User: The target is 2-amino-4-hydroxy-6-hydroxymethyldihydropteridine pyrophosphokinase from Marinifilaceae.

Target sequence: MAKVIFLIGGNLGDREQILKDSANYLEKDIGKVNQCSSIYETEPWGFEHELNFLNQVLAIETKLSPLEVLERTQSIEKIMGRIRKKNRYSERTIDIDILFYDSQIYHSDHLEIPHPRIQERMFALMPMNEILPDLVHPILNKTINELFNECQDKLEVKRFV

Starting nanobody sequence: QVQLQESGGGLVQPGGSLRLSCSASGSIFSIGNMGWYRQALGKQRELVANIIGEYGNYYIDSVKGRFTISRDNAKNMVYLQMNSLKPEDTAVYFCNAMVDGADKSLGYKRYWGQGTQVTVSS

The predicted pose of the binder on its target:
């Protein structure tokens, strides 16, 4: 069994229900959800969207390999209607990102674990810091709490519920 | 939208040195991490070294102490200084750049150069 950390997020439709549905798909297709952060809200800076993004972190136990996990997340995003346009990042029903897979370092053409941008984004670090503050990033050799305190992302992130 | 051009490869004897260069052009406004990967014949492409913003540089164990990655942001150049080269370092070396997605997502896109051959043999 491996512990996989996901960030799920979206800014279209009934965002709270979409996050719940995504978590249900992940549990059914990938494995048991052991931990779940609060939902956090961020503004869609630079876009003409009226709805803010909601983000949530999940910790899931799985027997799937990293690549199998990726394939499942991509299937779930398709089922939930994610729009994949190269120059339009703001219009998503759901976005499911793999943040960690145990303490493994995995680099291929299609998948990087740990996710290469975790340290750059408060909307990922704040929910991670809530449930996994002592998790050590295997490349950066810092805890999530340390990365959270060092993060220079100025985008406002606040607890949604 | 980003174009990467490697240079500096070649044939060298074991124990020798090479310096690889990578220039980035095109829509380079949002380039985040840059690095080097390599692909030996019949193998998958593997990471060699990355520059991770202000967090420092990462190297795989087999090249630590021998290779040094550096970046010149003013010129949009990345370098890989390769010292004490071994036959096992023989591969095509690829420059890689990641372009950040929108601020409210973790999306990114990776761009690859065409590669430059490094051959270490006696």

Advisor: The structures and binding effects here are model predictions, so experiments might show something different.

User: Suppose Tyr55Asn and Tyr108Leu are introduced into the binder. What happens to its binding?

Advisor: It probably weakens greatly, leaving the starting design as the incumbent. Binder Tyr55, in CDR2 (numbering runs sequentially along each chain), rests against target Gln119, Leu140 and Leu147. Tyr108, in CDR3, lies against target His115, Pro116 and Arg117. The candidate has no reliable bound structure. Losing broad aromatic surfaces is a plausible cause, but the two effects cannot be separated.

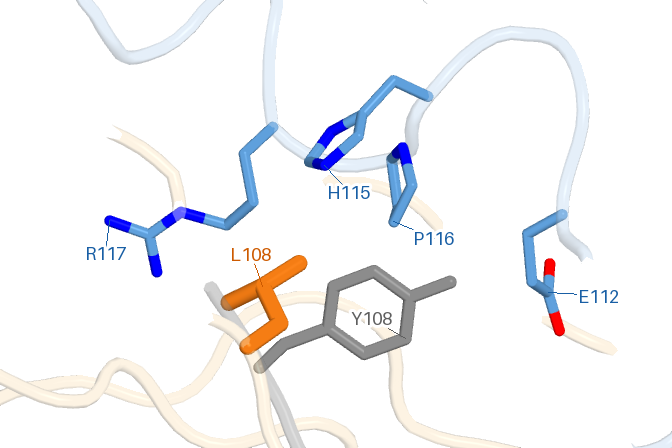
Tyr108Leu is shown with the old side chain gray, the new one orange, and target Glu112, His115, Pro116 and Arg117 blue. These views use one predicted model apiece and draw its polar contacts as dashes; the text follows the consensus of the predictions, so the two can differ.

User: Does Tyr108Phe undermine what the incumbent already does well?

Advisor: Yes, it is predicted to weaken binding. Phenylalanine keeps the ring that meets target His115, Pro116 and Arg117, yet the candidate cannot be placed with confidence. Only the hydroxyl is missing, which suggests that it matters, although the starting design shows no hydrogen bond from it.

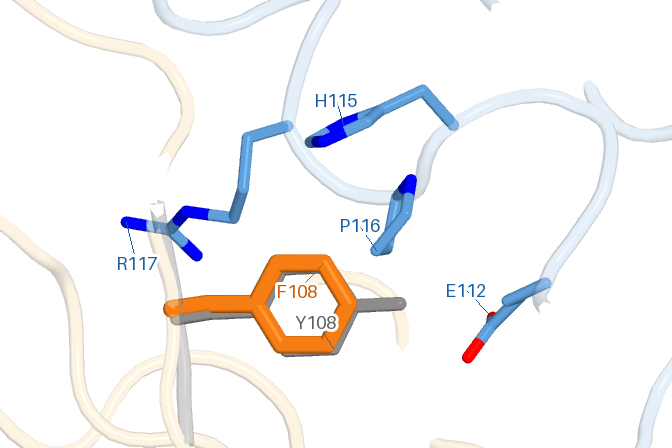
Tyr108Phe appears beside target Glu112, His115, Pro116 and Arg117.

User: Is the version with Tyr58Trp and Ser105Tyr a better binder than the incumbent?

Advisor: No, it is predicted to be far poorer. In the incumbent, Tyr58 of CDR2 touches target Ile139, and Ser105 of CDR3 makes a backbone hydrogen bond to target Arg117. No dependable pose emerges with the larger residues, so crowding at either site is only a possibility.

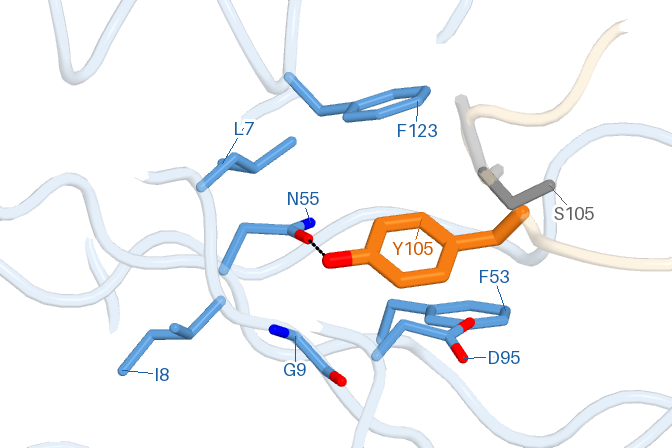
Ser105Tyr is drawn with nearby target residues including Leu7, Phe53, Asp95 and Phe123.

User: Does the Asp103Asn candidate bind more tightly or more loosely?

Advisor: More loosely, according to the prediction. Binder Asp103, in CDR3, has no steady target contact, and swapping its charge for a neutral amide leaves the pose uncertain. The contacts do not explain this loss.

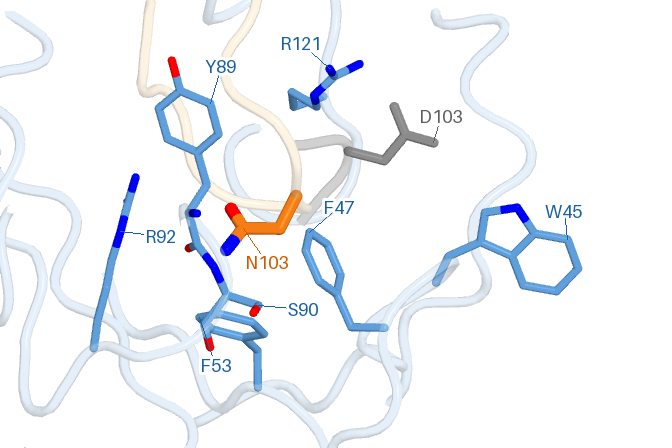
Asp103Asn is laid onto the earlier design's pose, near target residues including Trp45, Phe47, Arg92 and Arg121.

User: Does Leu106Met gain or lose affinity compared with the incumbent?

Advisor: It gains predicted affinity and becomes the incumbent. Leu106 of CDR3 sits in a pocket formed by target Leu7, Asp97, His115, Arg117, Arg121 and Phe123, with a backbone hydrogen bond to His115. Methionine keeps all this and also reaches target Ala124, so its longer, flexible chain may fill the pocket better. Elsewhere, binder Met98 picks up packing against target Arg117 and binder Ser105 a backbone hydrogen bond to target Arg121, while binder Arg110 loses its bond to the backbone of target Ser108.

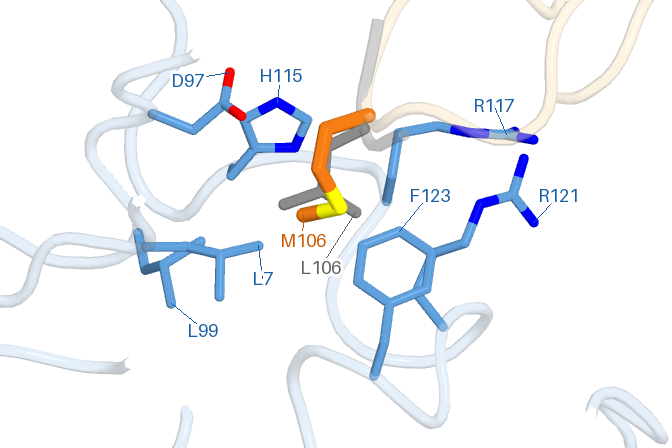
Leu106Met is shown among target Leu7, Asp97, Leu99, His115, Arg117, Arg121 and Phe123.

User: Are Tyr58Thr and Tyr108Met together predicted to strengthen or weaken binding?

Advisor: They are predicted to weaken it sharply. The binder gives up the rings that meet target Ile139 and the His115 to Arg117 stretch, and no trustworthy complex results. Threonine and methionine may be poor substitutes for those flat surfaces, though either could dominate the loss.

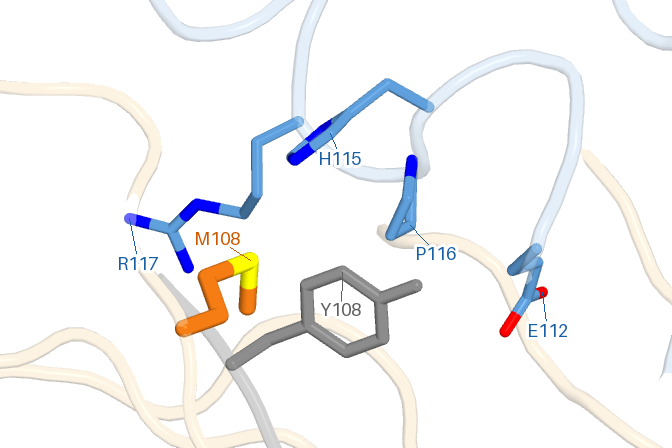
Tyr108Met appears with target Glu112, His115, Pro116 and Arg117.

User: Suppose the binder takes Ile52Leu and Tyr108Ser. What happens?

Advisor: Binding likely becomes much weaker. Ile52 of CDR2 contacts target Leu140, and leucine changes its branching while staying hydrophobic. Serine removes the ring lying against target His115, Pro116 and Arg117. That is the more drastic change, but the candidate's placement is unresolved and neither mutation is isolated.

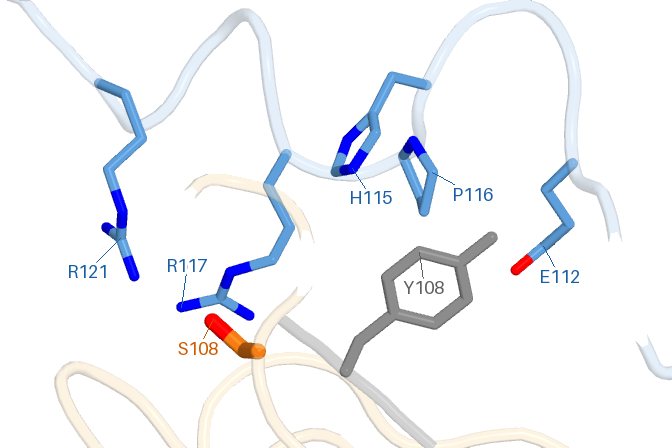
Tyr108Ser is drawn beside target Glu112, His115, Pro116, Arg117 and Arg121.

User: Does Gly53Ser undermine the incumbent's binding?

Advisor: No, it is predicted to keep pace. Neither residue at this CDR2 position makes a steady target contact, so a small side chain seems tolerated without adding anything. The incumbent keeps Gly53.

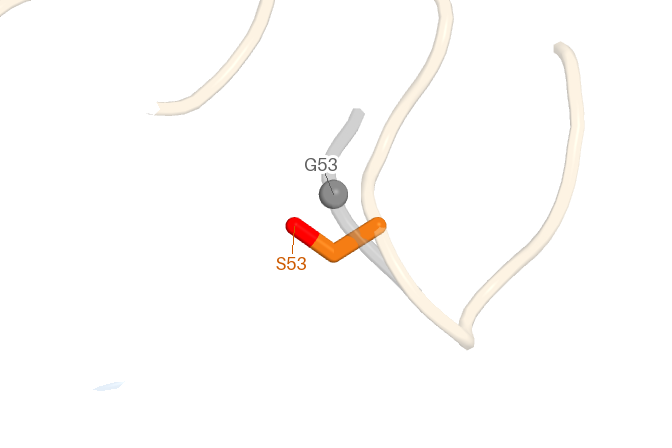
Gly53Ser is shown with no target residue close enough to draw.

User: Is the Met98Gln version a better binder?

Advisor: No, it is modelled as a poorer one. Met98 of CDR3 lies against target Pro116 and Arg117. Glutamine keeps the Pro116 contact and hydrogen bonds to target Glu112, but loses Arg117. Binder Arg110 also regains its bond to the backbone of target Ser108. The new bonds apparently fail to repay the lost packing, perhaps because an amide must shed water to enter the interface.

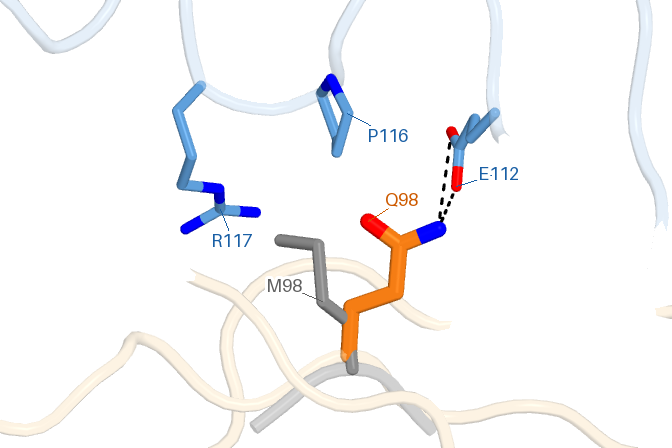
Met98Gln appears next to target Glu112, Pro116 and Arg117.

User: With Met98Leu and Tyr108Gly, is binding tighter or looser?

Advisor: It is expected to be far looser. Both original binder residues lean on target Pro116 and Arg117. Leucine introduces a branch and glycine removes a side chain entirely, which may strip much of the cover from that patch. There is no credible pose to confirm this.

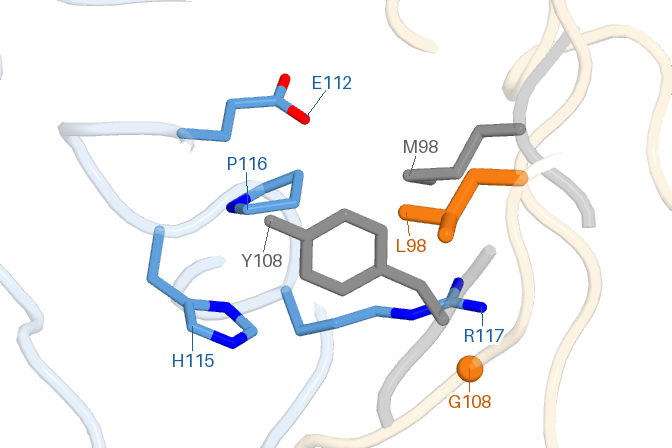
Tyr108Gly and Met98Leu are shown with target Glu112, His115, Pro116 and Arg117.

User: Explain whether Asp103Pro gains or loses affinity.

Advisor: It gains computed affinity and joins Leu106Met in the incumbent. Binder Asp103 only grazes target Arg121, whereas Pro103 makes a backbone hydrogen bond to it. Binder Tyr108 also gains a hydrogen bond to target Glu112. Since asparagine also removes the charge yet fares worse, the benefit plausibly comes from proline holding the loop in a suitable shape.

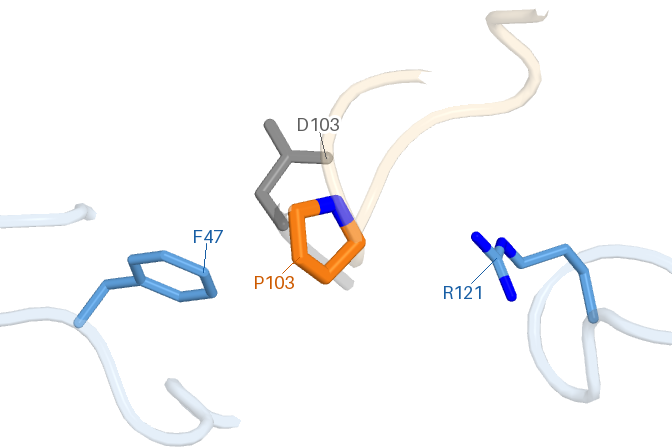
Asp103Pro is shown near target Phe47 and Arg121, with the old binder laid onto the new pose.

User: Are Lys104Gly and Met106Phe predicted to strengthen or weaken binding?

Advisor: The prediction is a large weakening. Lys104 of CDR3 rests on target Trp45 and Leu155, while binder Met106 occupies the pocket by target Leu7, Phe123 and Ala124. The candidate finds no convincing position. Glycine may loosen the loop, or a rigid phenyl ring may not fit where methionine bends.

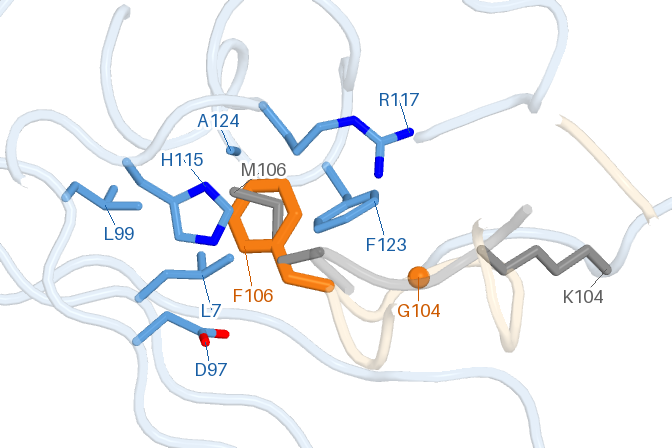
Met106Phe and Lys104Gly appear with target residues including Leu7, His115, Phe123 and Ala124.

User: Suppose Ile52His, Gly107Glu and Tyr108Asn go in together. What happens to binding?

Advisor: It probably falls steeply. Binder Ile52 touches target Leu140, Gly107 of CDR3 makes a backbone hydrogen bond to target Arg117, and binder Tyr108 both packs against the target and bonds to its Glu112. The mutations add polarity at 52, add bulk and charge at 107, and remove the ring at 108. With the bound arrangement uncertain, any could be responsible.

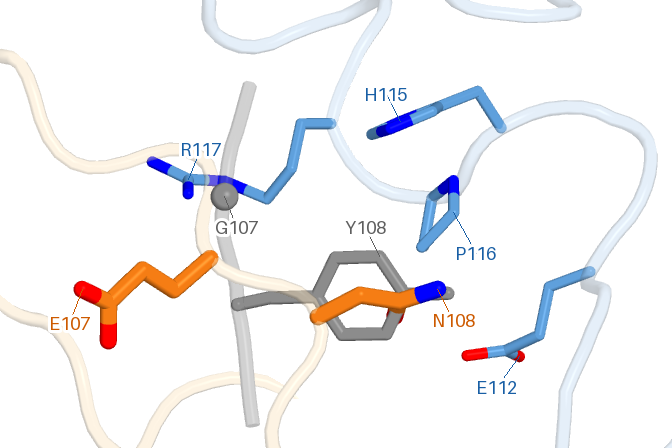
Tyr108Asn and Gly107Glu are laid onto the earlier design's pose beside target Glu112, His115, Pro116 and Arg117.

User: Do Met98Phe and Pro103Tyr undermine what the incumbent does well?

Advisor: Yes, predicted binding suffers badly. Binder Met98 fits against target Pro116 and Arg117, and binder Pro103 bonds through its backbone to target Arg121. Phenylalanine might crowd the first site and tyrosine might relax the loop at the second, but no reliable structure distinguishes these explanations.

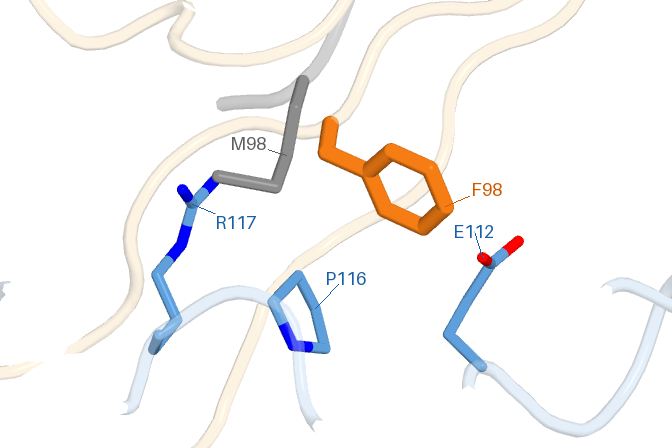
Met98Phe is drawn with target Glu112, Pro116 and Arg117.

User: Is the Asp100Gly version a better binder than the incumbent?

Advisor: No, it is predicted to be poorer. Asp100 of CDR3 packs against target Arg117 and forms a salt bridge with it, despite lying near the like charge of target Glu120. Glycine hardly reaches Arg117. Binder Tyr108 and Arg110 also lose packing against target Glu112, and Tyr108 its hydrogen bond there. Aspartate's contacts seem worth the nearby repulsion.

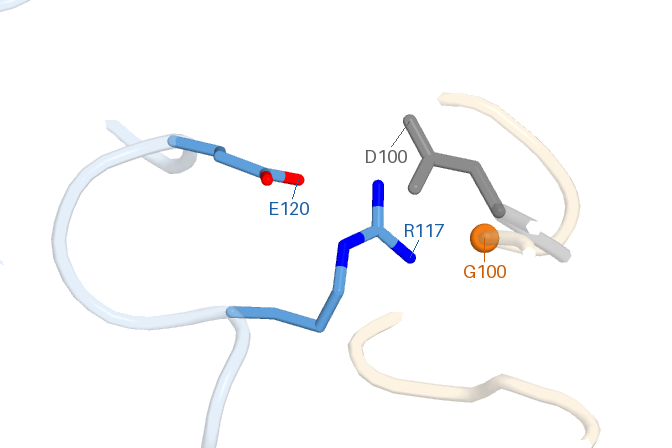
Asp100Gly appears beside target Arg117 and Glu120.

User: Does the candidate with Asp100Asn and Ser105Lys bind more tightly or more loosely?

Advisor: More loosely, as modelled. Binder Asn100 still touches target Arg117 but forms no salt bridge. Binder Lys105 meets target Phe53 and pairs with target Asp95, and its backbone bond goes to target Arg117 instead of Arg121. Binder Lys104 also gains contact with Phe53, while binder Tyr108 loses its bond to target Glu112. The new salt bridge apparently cannot offset the losses, though neither mutation is tested alone.

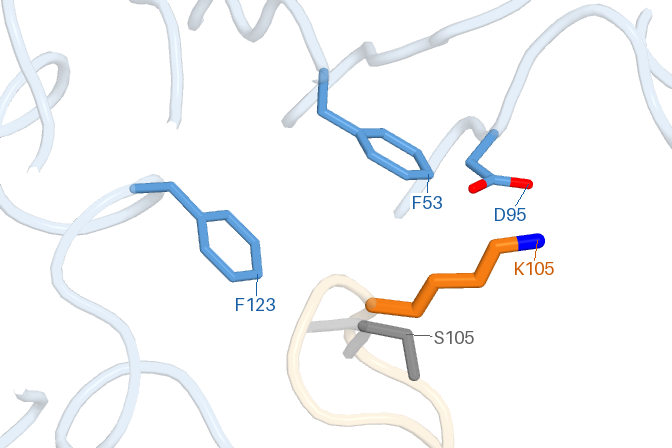
Ser105Lys is shown with target Phe53, Asp95 and Phe123.

User: Does combining Glu54Val and Lys104His gain or lose affinity?

Advisor: It gains predicted affinity, and both mutations enter the incumbent. Binder His104 keeps lysine's contacts with target Trp45 and Leu155, adds packing against target Phe53, and hydrogen bonds to the backbone of target Glu43. A polar ring plausibly suits this aromatic patch. Position 54, in CDR2, has no steady contact before or after, but an indirect contribution cannot be excluded.

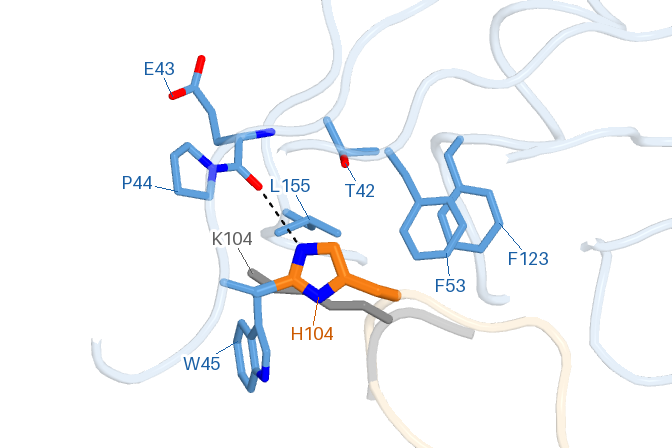
Lys104His appears among target residues including Glu43, Trp45, Phe53 and Leu155.

User: Are Gly32Ser, Asn33Arg and Ile52Tyr predicted to strengthen or weaken binding?

Advisor: They are predicted to strengthen it, and all are carried forward. In CDR1, neither Gly32 nor Asn33 steadily touches the target. Ser32 does not either, but Arg33 forms a salt bridge with target Glu112. Binder Tyr52 keeps isoleucine's contact with target Leu140 and extends to Ile139. Binder Arg110 gains hydrogen bonds to the backbones of target Ser108 and Asp109. Charge pairing and broader packing may both help, in unknown shares.

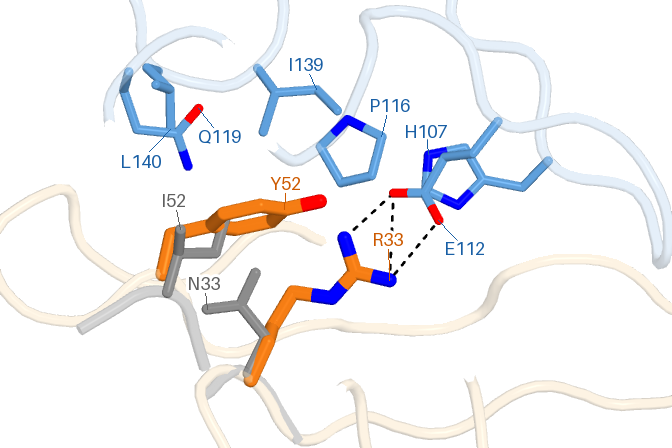
Ile52Tyr and Asn33Arg are drawn with target His107, Glu112, Pro116, Gln119, Ile139 and Leu140.

User: Which design is best overall?

Advisor: The current incumbent, which carries Gly32Ser, Asn33Arg, Ile52Tyr, Glu54Val, Asp103Pro, Lys104His and Leu106Met. It is predicted to bind far better than the starting design, with a confidently modelled interface.

Final sequence: QVQLQESGGGLVQPGGSLRLSCSASGSIFSISRMGWYRQALGKQRELVANIYGVYGNYYIDSVKGRFTISRDNAKNMVYLQMNSLKPEDTAVYFCNAMVDGAPHSMGYKRYWGQGTQVTVSS

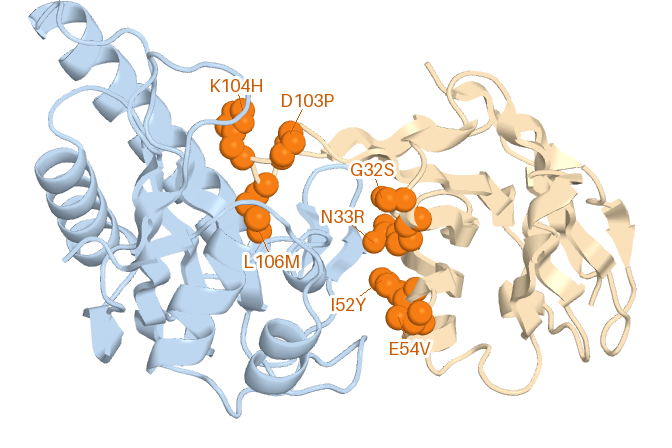
The whole final complex shows the target in pale blue, the binder in pale orange, and side chains that differ from the start as orange spheres.

User: What does this target want from a binder?

Advisor: The predictions favor a CDR3 fitted closely around target His115 to Ala124. In the binder, that means flexible, hydrophobic methionines at 106 and 98, tyrosine at 108, and aspartate at 100 to pair with target Arg117. Binder Pro103, Ser105 and Gly107 supply backbone hydrogen bonds. Histidine at 104 is less certain, since it arrives with Val54 and its contacts do not persist in the final model.

Around this core, the predictions favor binder tyrosines at 52, 55 and 58 over the hydrophobic patch around target Ile139 and Leu140. Binder arginines at 33 and 110 pair with target Glu112. From the framework, Arg45 pairs with target Asp109, while Tyr37 and Leu47 rest against target His107.

They disfavor replacing binder Tyr108, even with phenylalanine, putting glutamine at 98, or giving up Asp100. Large aromatic residues at 98, 103, 105 and 106 also appear best avoided, although each is seen only alongside another mutation.